Interviewer: What is the target?

Designer: It is SecB from Gammaproteobacteria, a chaperone that keeps proteins unfolded for export.

Interviewer: The target sequence is: MAEQEQAKEQAKEQAQDQGQFSLQRFYVKDSSFESPNAPESFQKQWKPEVKLDLNSRSRKLTDDTYEVDVKVTATAENDGETAFLVEVVLGGIFHIKGIEGEQLKHMLGAFCPNILFPYVRETIDQLVVKGSFPALMLAPINFEALFQQAQTQQAQAPAAEETVQ

The starting design, a 77-residue minibinder, is: RVRIRVRIRADDDSFEAGLPFLREILDDVLSFVARHGGDAEVNVEVDIRADDDDDDGDGILFEIDIRIIIRFDDDDQ

Modelled complex:
Amino acid sequence: MAEQEQAKEQAKEQAQDQGQFSLQRFYVKDSSFESPNAPESFQKQWKPEVKLDLNSRSRKLTDDTYEVDVKVTATAENDGETAFLVEVVLGGIFHIKGIEGEQLKHMLGAFCPNILFPYVRETIDQLVVKGSFPALMLAPINFEALFQQAQTQQAQAPAAEETVQ
Amino acid sequence: RVRIRVRIRADDDSFEAGLPFLREILDDVLSFVARHGGDAEVNVEVDIRADDDDDDGDGILFEIDIRIIIRFDDDDQ
């Protein structure tokens, strides 16, 4: 009858759905912090221009093993002078088996970096606070609606700003 | 009072892959901006690339670059 063939089809789907994923190891590859105008920078009103440069790269190491790197460089300028410059590079080794195509791209492009990013953020904030500056990244806010709107329409420049004053 | 400008450049099939990471970054930035109060301008530039034919020896499969500039203005809008 057809019952045996359905069972074989379900087993195939279950085996495909049971892809393997694990974080094997993560490590700081580079960290630096500079406060080149201390202590004079502490005597000014804190109104910084903050520049964040973030980069995530993934690459294949061996069969089913990938390295994902997350690099964050933050520069704060206050009153036309650099208050601090901080950089952290953190890598992670991931085992990913039984997942390919678009799912693999999503994992390497978002899922894996999202696992590593909190550690990068904590390292950045530790260095910044040790420099006697306010932490850069704190406190969650729900921006789900804003992000969905950006996704659906405006990869282009937001033409009209809707500000509430 | 926060004004946000976002520009995203991505290959056709790489945009969806990088979007959730970008979302996490923006959540953190907006939290940072909200904590400081006052008026702020946030400019975000994103470049997302996926390349499965990169054979120059580094083996990069996916790359996302995000640049964010945050300016706090207390006096005007």

Where does it sit?

Designer: Its third strand pairs with the target strand from V50 to S58, while its first helix lies against a helical surface around target F117. Structures and outcomes here are all computed, with verdicts coming from a predicted interface score rather than an experiment.

Interviewer: What does D12E/F32Y do? In the binder helix, D12 has no stable partner and F32 touches target V50 and L136.

Designer: The variant is superior by the score and becomes the parent sequence. E12 remains free, Y32 keeps only L136, and binder D13 loses its salt bridge to target K105. These contacts don't explain the gain.

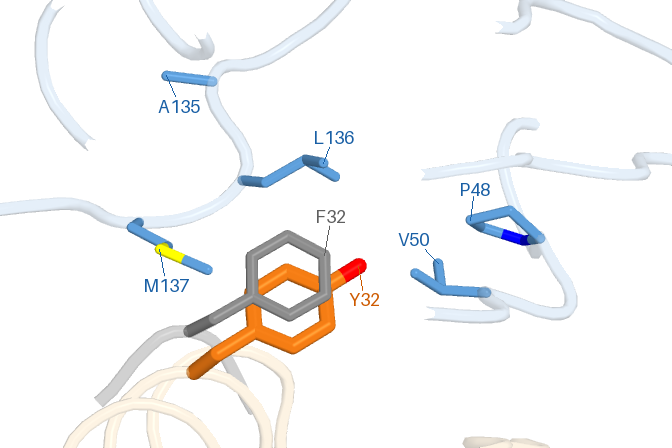
F32Y near target V50 and L136, with the old side chain gray, the new one orange and target residues blue. Dashes in these pictures mark polar contacts in a single prediction; the description keeps to bonds found in a majority of the models.

Interviewer: And Y32F/I69E? Binder Y32 rests on target L136, and strand residue I69 on target E49.

Designer: The pair is predicted to be tolerated, and the parent stays. F32 keeps L136, while E69 lies against target K51. Either aromatic ring seems to serve at 32.

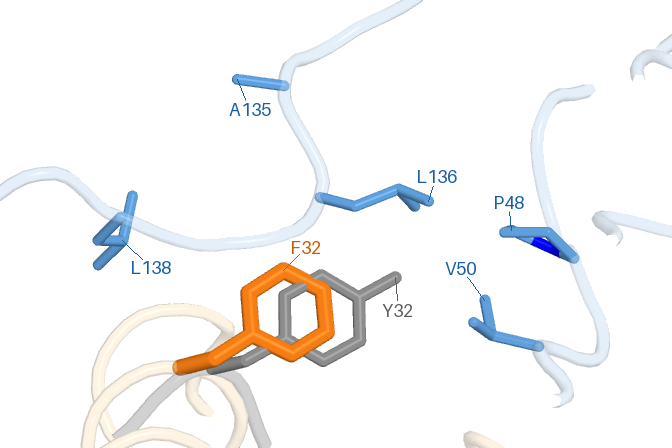
Y32F beside target V50 and L136.

Interviewer: In I25Q/F62L, binder I25 starts against target L54 and F117, and F62 against G109, with backbone bonds to S58.

Designer: This is inferior by the score. Both replacements keep those partners, but the pose shifts. Glutamine may suit the hydrophobic patch poorly, or leucine may cover the tiny glycine less well than a ring.

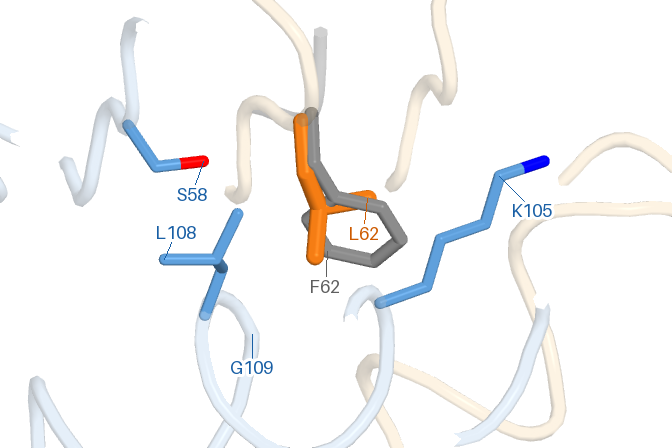
F62L near target S58 and G109, with the old binder overlaid on the new pose.

Interviewer: What about L61T/F62N? Both binder residues bond to target S58; L61 also touches R59 and Y66, and F62 covers G109.

Designer: It is predicted to be severely damaging. T61 loses R59 and Y66, though N62 adds a hydrogen bond to the backbone of target K105. Strand pairing survives, so lost hydrophobic bulk is the likely cost.

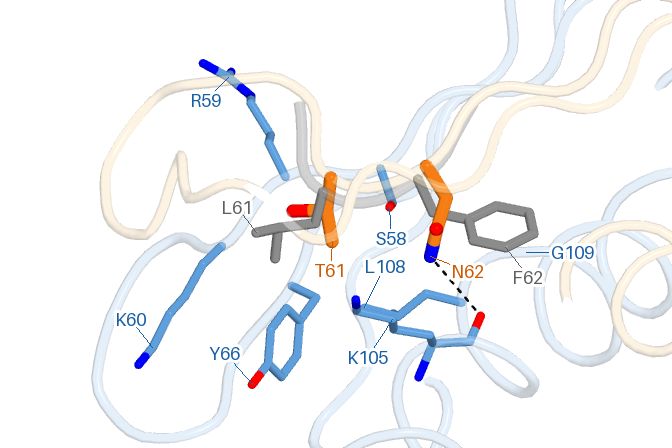
L61T/F62N amid target S58, R59, Y66, K105 and G109.

Interviewer: Then F21L/I64M? Binder F21 meets target S56, A110, P113 and F117, while I64 pairs with S56.

Designer: The variant is inferior by the score. M64 keeps S56, but L21 retains only F117. The ring probably fills a space leucine cannot, though methionine may share the blame.

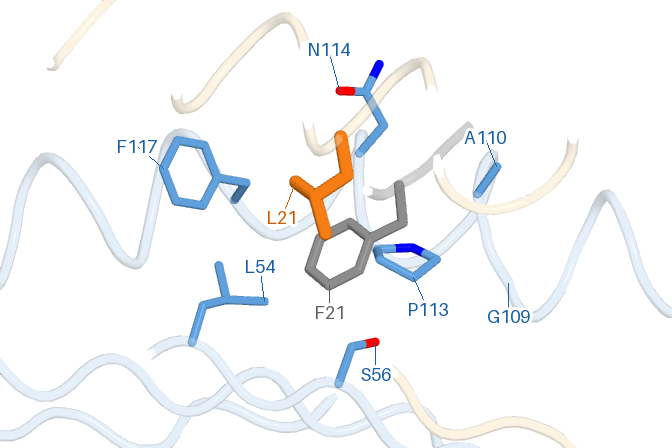
F21L near target S56, A110, P113 and F117.

Interviewer: How does L61V/E63K fare? Binder L61 touches target S58, R59 and Y66; E63 hydrogen-bonds to N55 and forms a salt bridge with R57.

Designer: The prediction is that it is damaging. V61 only grazes S58, and K63 puts a positive charge beside R57. Lost packing and repulsion could both contribute.

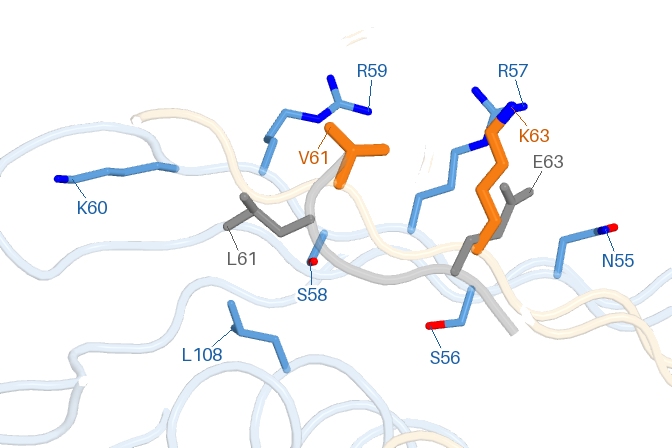
L61V/E63K along target N55 to K60.

Interviewer: In E24Q/I25N, binder E24 starts out brushing target N114, and I25 lies on L54 and F117.

Designer: By the score, it is inferior. Both new amides reach F117, and N25 keeps L54. As with glutamine at 25, a polar group on a hydrophobic patch is a plausible cause.

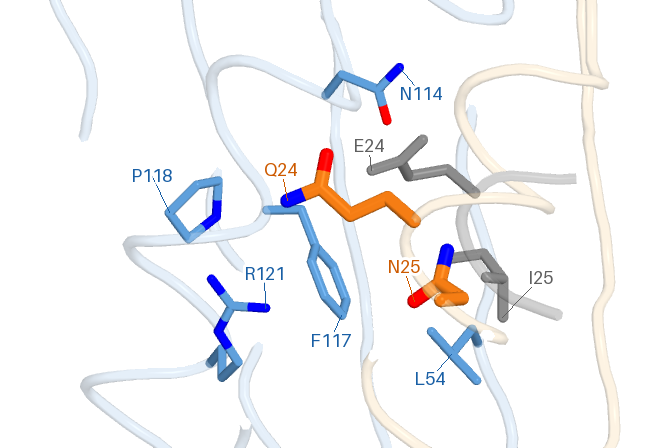
E24Q/I25N near target L54, N114 and F117.

Interviewer: And S31A/I60V? Binder S31 skims target I141, while loop residue I60 leans on target R57.

Designer: It is predicted to be tolerated, and the parent stands. A31 lightly meets target A139, I141 and F143, and V60 has no lasting contact. Both positions appear peripheral.

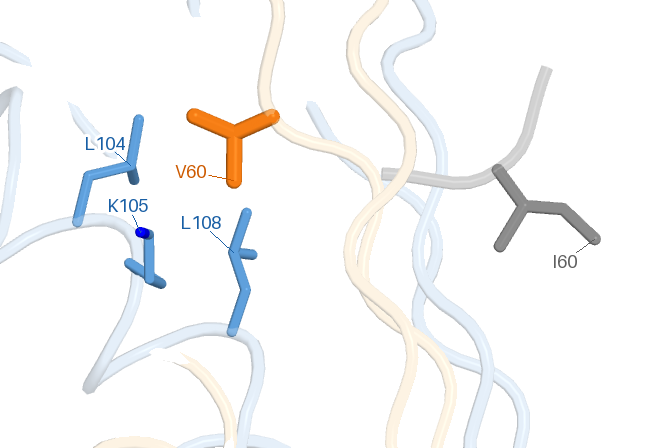
I60V near target L104, K105 and L108, with the old binder overlaid on the new pose.

Interviewer: R67N/R71Y replaces two binder strand arginines, which form salt bridges with target D53 and E49, respectively.

Designer: The score is essentially unchanged, so the parent stays. N67 hydrogen-bonds to D53, and Y71 rests against E49. Those bridges seem replaceable, perhaps because water competes for them.

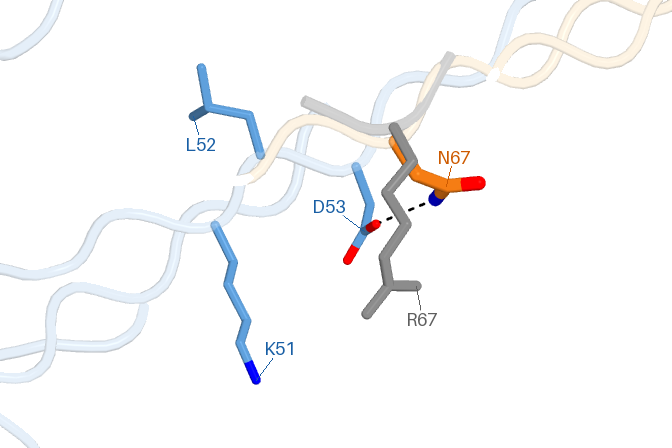
R67N beside target K51, L52 and D53.

Interviewer: What of I25V/S31D? Binder I25 touches target L54 and F117, and S31 is just within reach of I141.

Designer: This pair is predicted to be tolerated, without displacing the parent. V25 holds both partners, and D31 meets target A139 and I141. Unlike the amides, valine keeps 25 hydrophobic, which may be what counts.

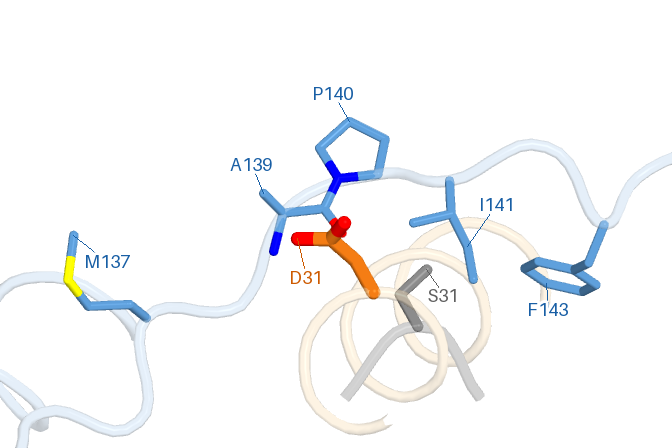
S31D near target A139 and I141.

Interviewer: And S31M/L61E, with binder S31 grazing target I141 and L61 against S58, R59 and Y66?

Designer: That variant is inferior by the score. M31 reaches target L138 and A139; E61 meets S58, R59 and L108 but loses Y66. Since 31 accepts other changes, I suspect the charge at 61.

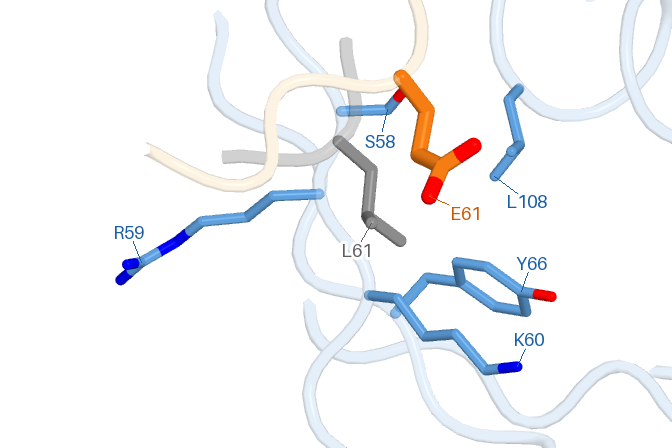
L61E among target S58, R59, Y66 and L108.

Interviewer: What happens with E63R/I64L? Binder E63 engages target N55 and R57, and I64 pairs with S56.

Designer: It is predicted to be damaging. L64 keeps S56, but R63 loses the hydrogen bond and salt bridge and sits against R57. Repulsion is again plausible, though leucine's effect isn't separated.

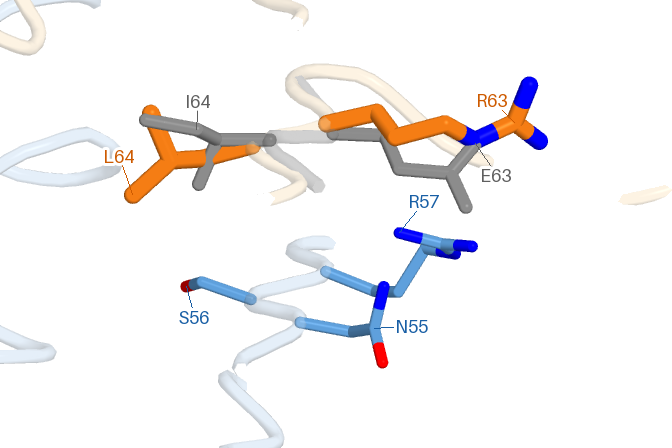
E63R/I64L opposite target N55, S56 and R57.

Interviewer: In L61I/R67K, binder L61 starts against target S58, R59 and Y66, and R67 bridges to D53 near the like-charged K51.

Designer: The pair is predicted to be advantageous and becomes the parent sequence. I61 touches target S58, Y66 and L108, while K67 only brushes L52 and D53. Isoleucine may fit better, or leaving K51 may ease repulsion.

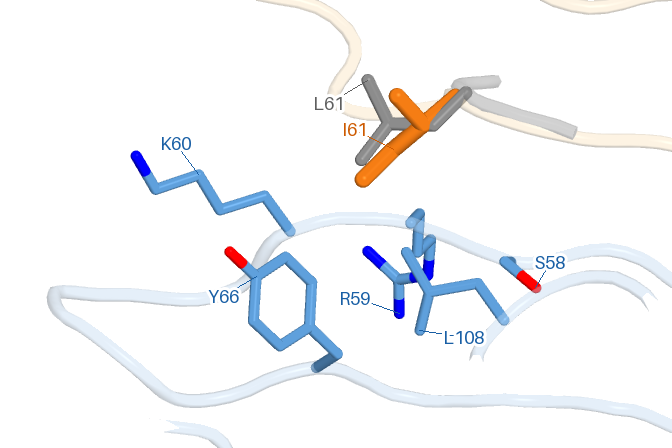
L61I among target S58, Y66 and L108.

Interviewer: Then F62M/E63V? Binder F62 pairs with target S58 and covers G109; E63 engages N55 and R57.

Designer: It comes out inferior by the score. M62 keeps its partners and adds target K105, but V63 makes only glancing contacts. Losing the ring, the salt bridge or both probably accounts for it.

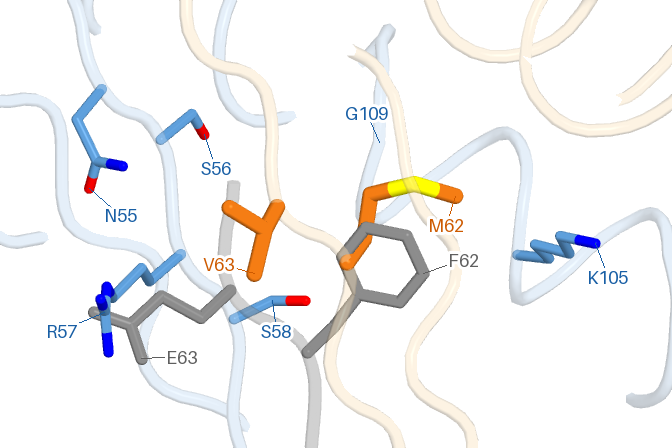
F62M/E63V near target N55, R57, K105 and G109.

Interviewer: What about A17T/D27L in the binder helix? A17 sits against target K105 and H106, and D27 has no regular partner.

Designer: This is predicted to be damaging, even though L27 gains target F143 and F147. T17 loses H106; its branched side chain may suit this helical spot less well than alanine.

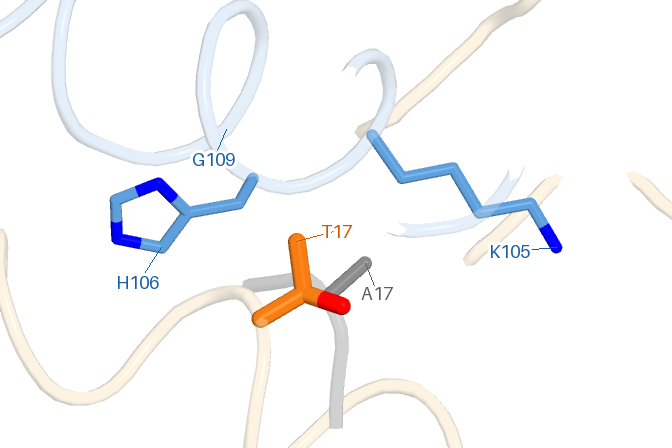
A17T beside target K105 and H106.

Interviewer: And L19R/D28S? In that helix, L19 has no stable target contact, while D28 forms a salt bridge with target R121.

Designer: It is superior by the score and is carried forward as the parent. R19 stays free; S28 touches target F117 and hydrogen-bonds to R121, which now forms a salt bridge with binder E24. A small neutral residue may fit better here, though R19 could contribute.

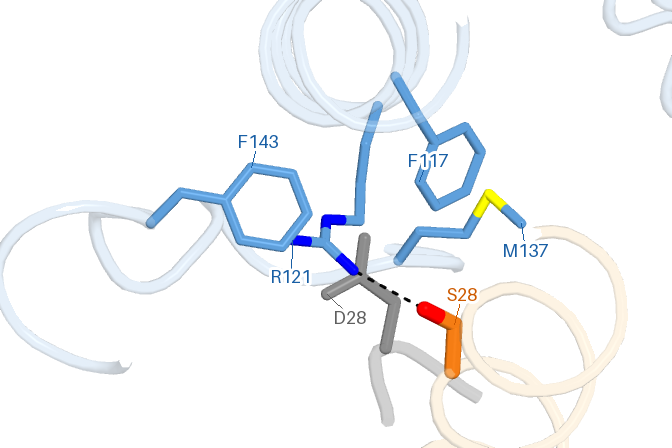
D28S near target F117 and R121.

Interviewer: In E24Y/I61L, binder E24 begins with that bridge and touches target N114 and F117; I61 meets S58, R59, Y66 and L108.

Designer: The changes are predicted to be tolerated, and the parent stays. L61 keeps the same partners, so isoleucine seems inessential. Y24 trades the bridge for contact with target P140, and binder S28 moves toward L138 and A139, perhaps compensating.

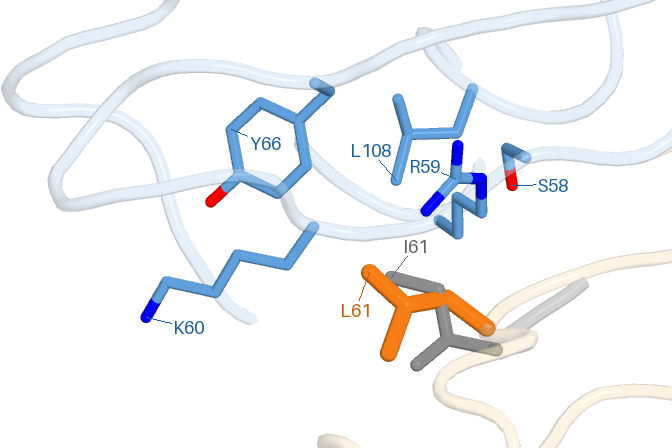
I61L near target R59, Y66 and L108, with the old binder overlaid on the new pose.

Interviewer: And E24Y/I60V, with binder E24 against target N114, F117 and R121, and I60 against R57?

Designer: The score hardly moves, so the parent is kept. V60 retains R57, and Y24 again reaches target P140. Added packing may offset the lost bonds to R121.

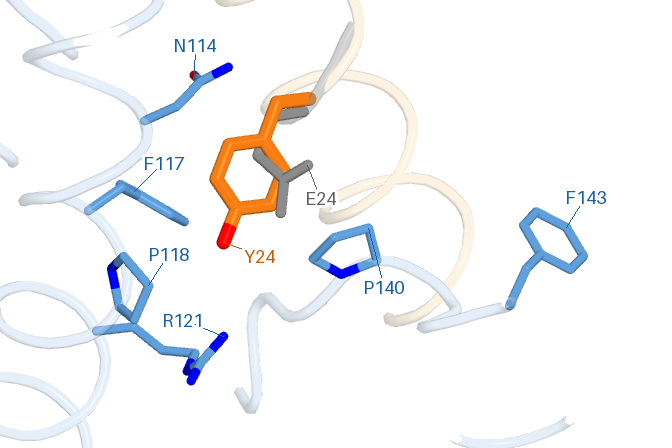
E24Y near target N114, F117, R121 and P140.

Interviewer: Which design is best overall?

Designer: The one carrying D12E/L19R/D28S/F32Y/L61I/R67K, which is far superior to the start by the score and has a confidently predicted interface. Its sequence is: RVRIRVRIRADEDSFEAGRPFLREILDSVLSYVARHGGDAEVNVEVDIRADDDDDDGDGIIFEIDIKIIIRFDDDDQ

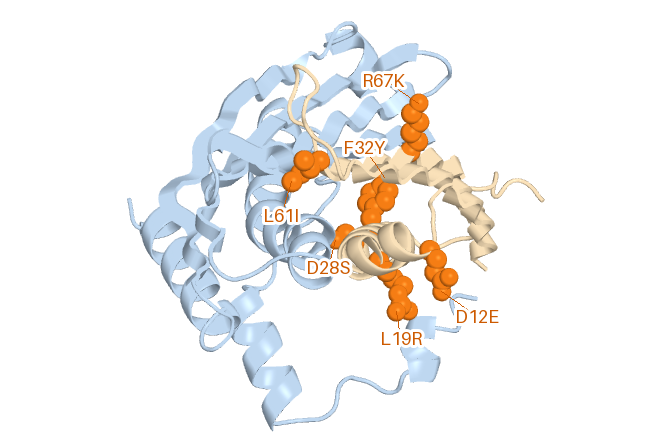
The whole final complex, target pale blue and binder pale orange, with side chains that differ from the start as orange spheres.

Interviewer: What does this target want from a binder?

Designer: Substitutions come in pairs, so individual preferences are inferences. The predictions favor a strand paired along target V50 to S58, with isoleucine or leucine at binder 61 against Y66 and L108, phenylalanine at 62 over G109, glutamate at 63 facing R57, and isoleucine at 64.

In the binder helix, they favor alanine at 17, phenylalanine at 21 and isoleucine or valine at 25 around target F117, serine at 28 near R121, and an aromatic ring at 32 by L136. Binder positions 24, 60, 67, 69 and 71 look more flexible. The predictions argue against polar residues at 25 or 61, shrinking 61, losing the rings at 21 or 62, and positive charge at 63.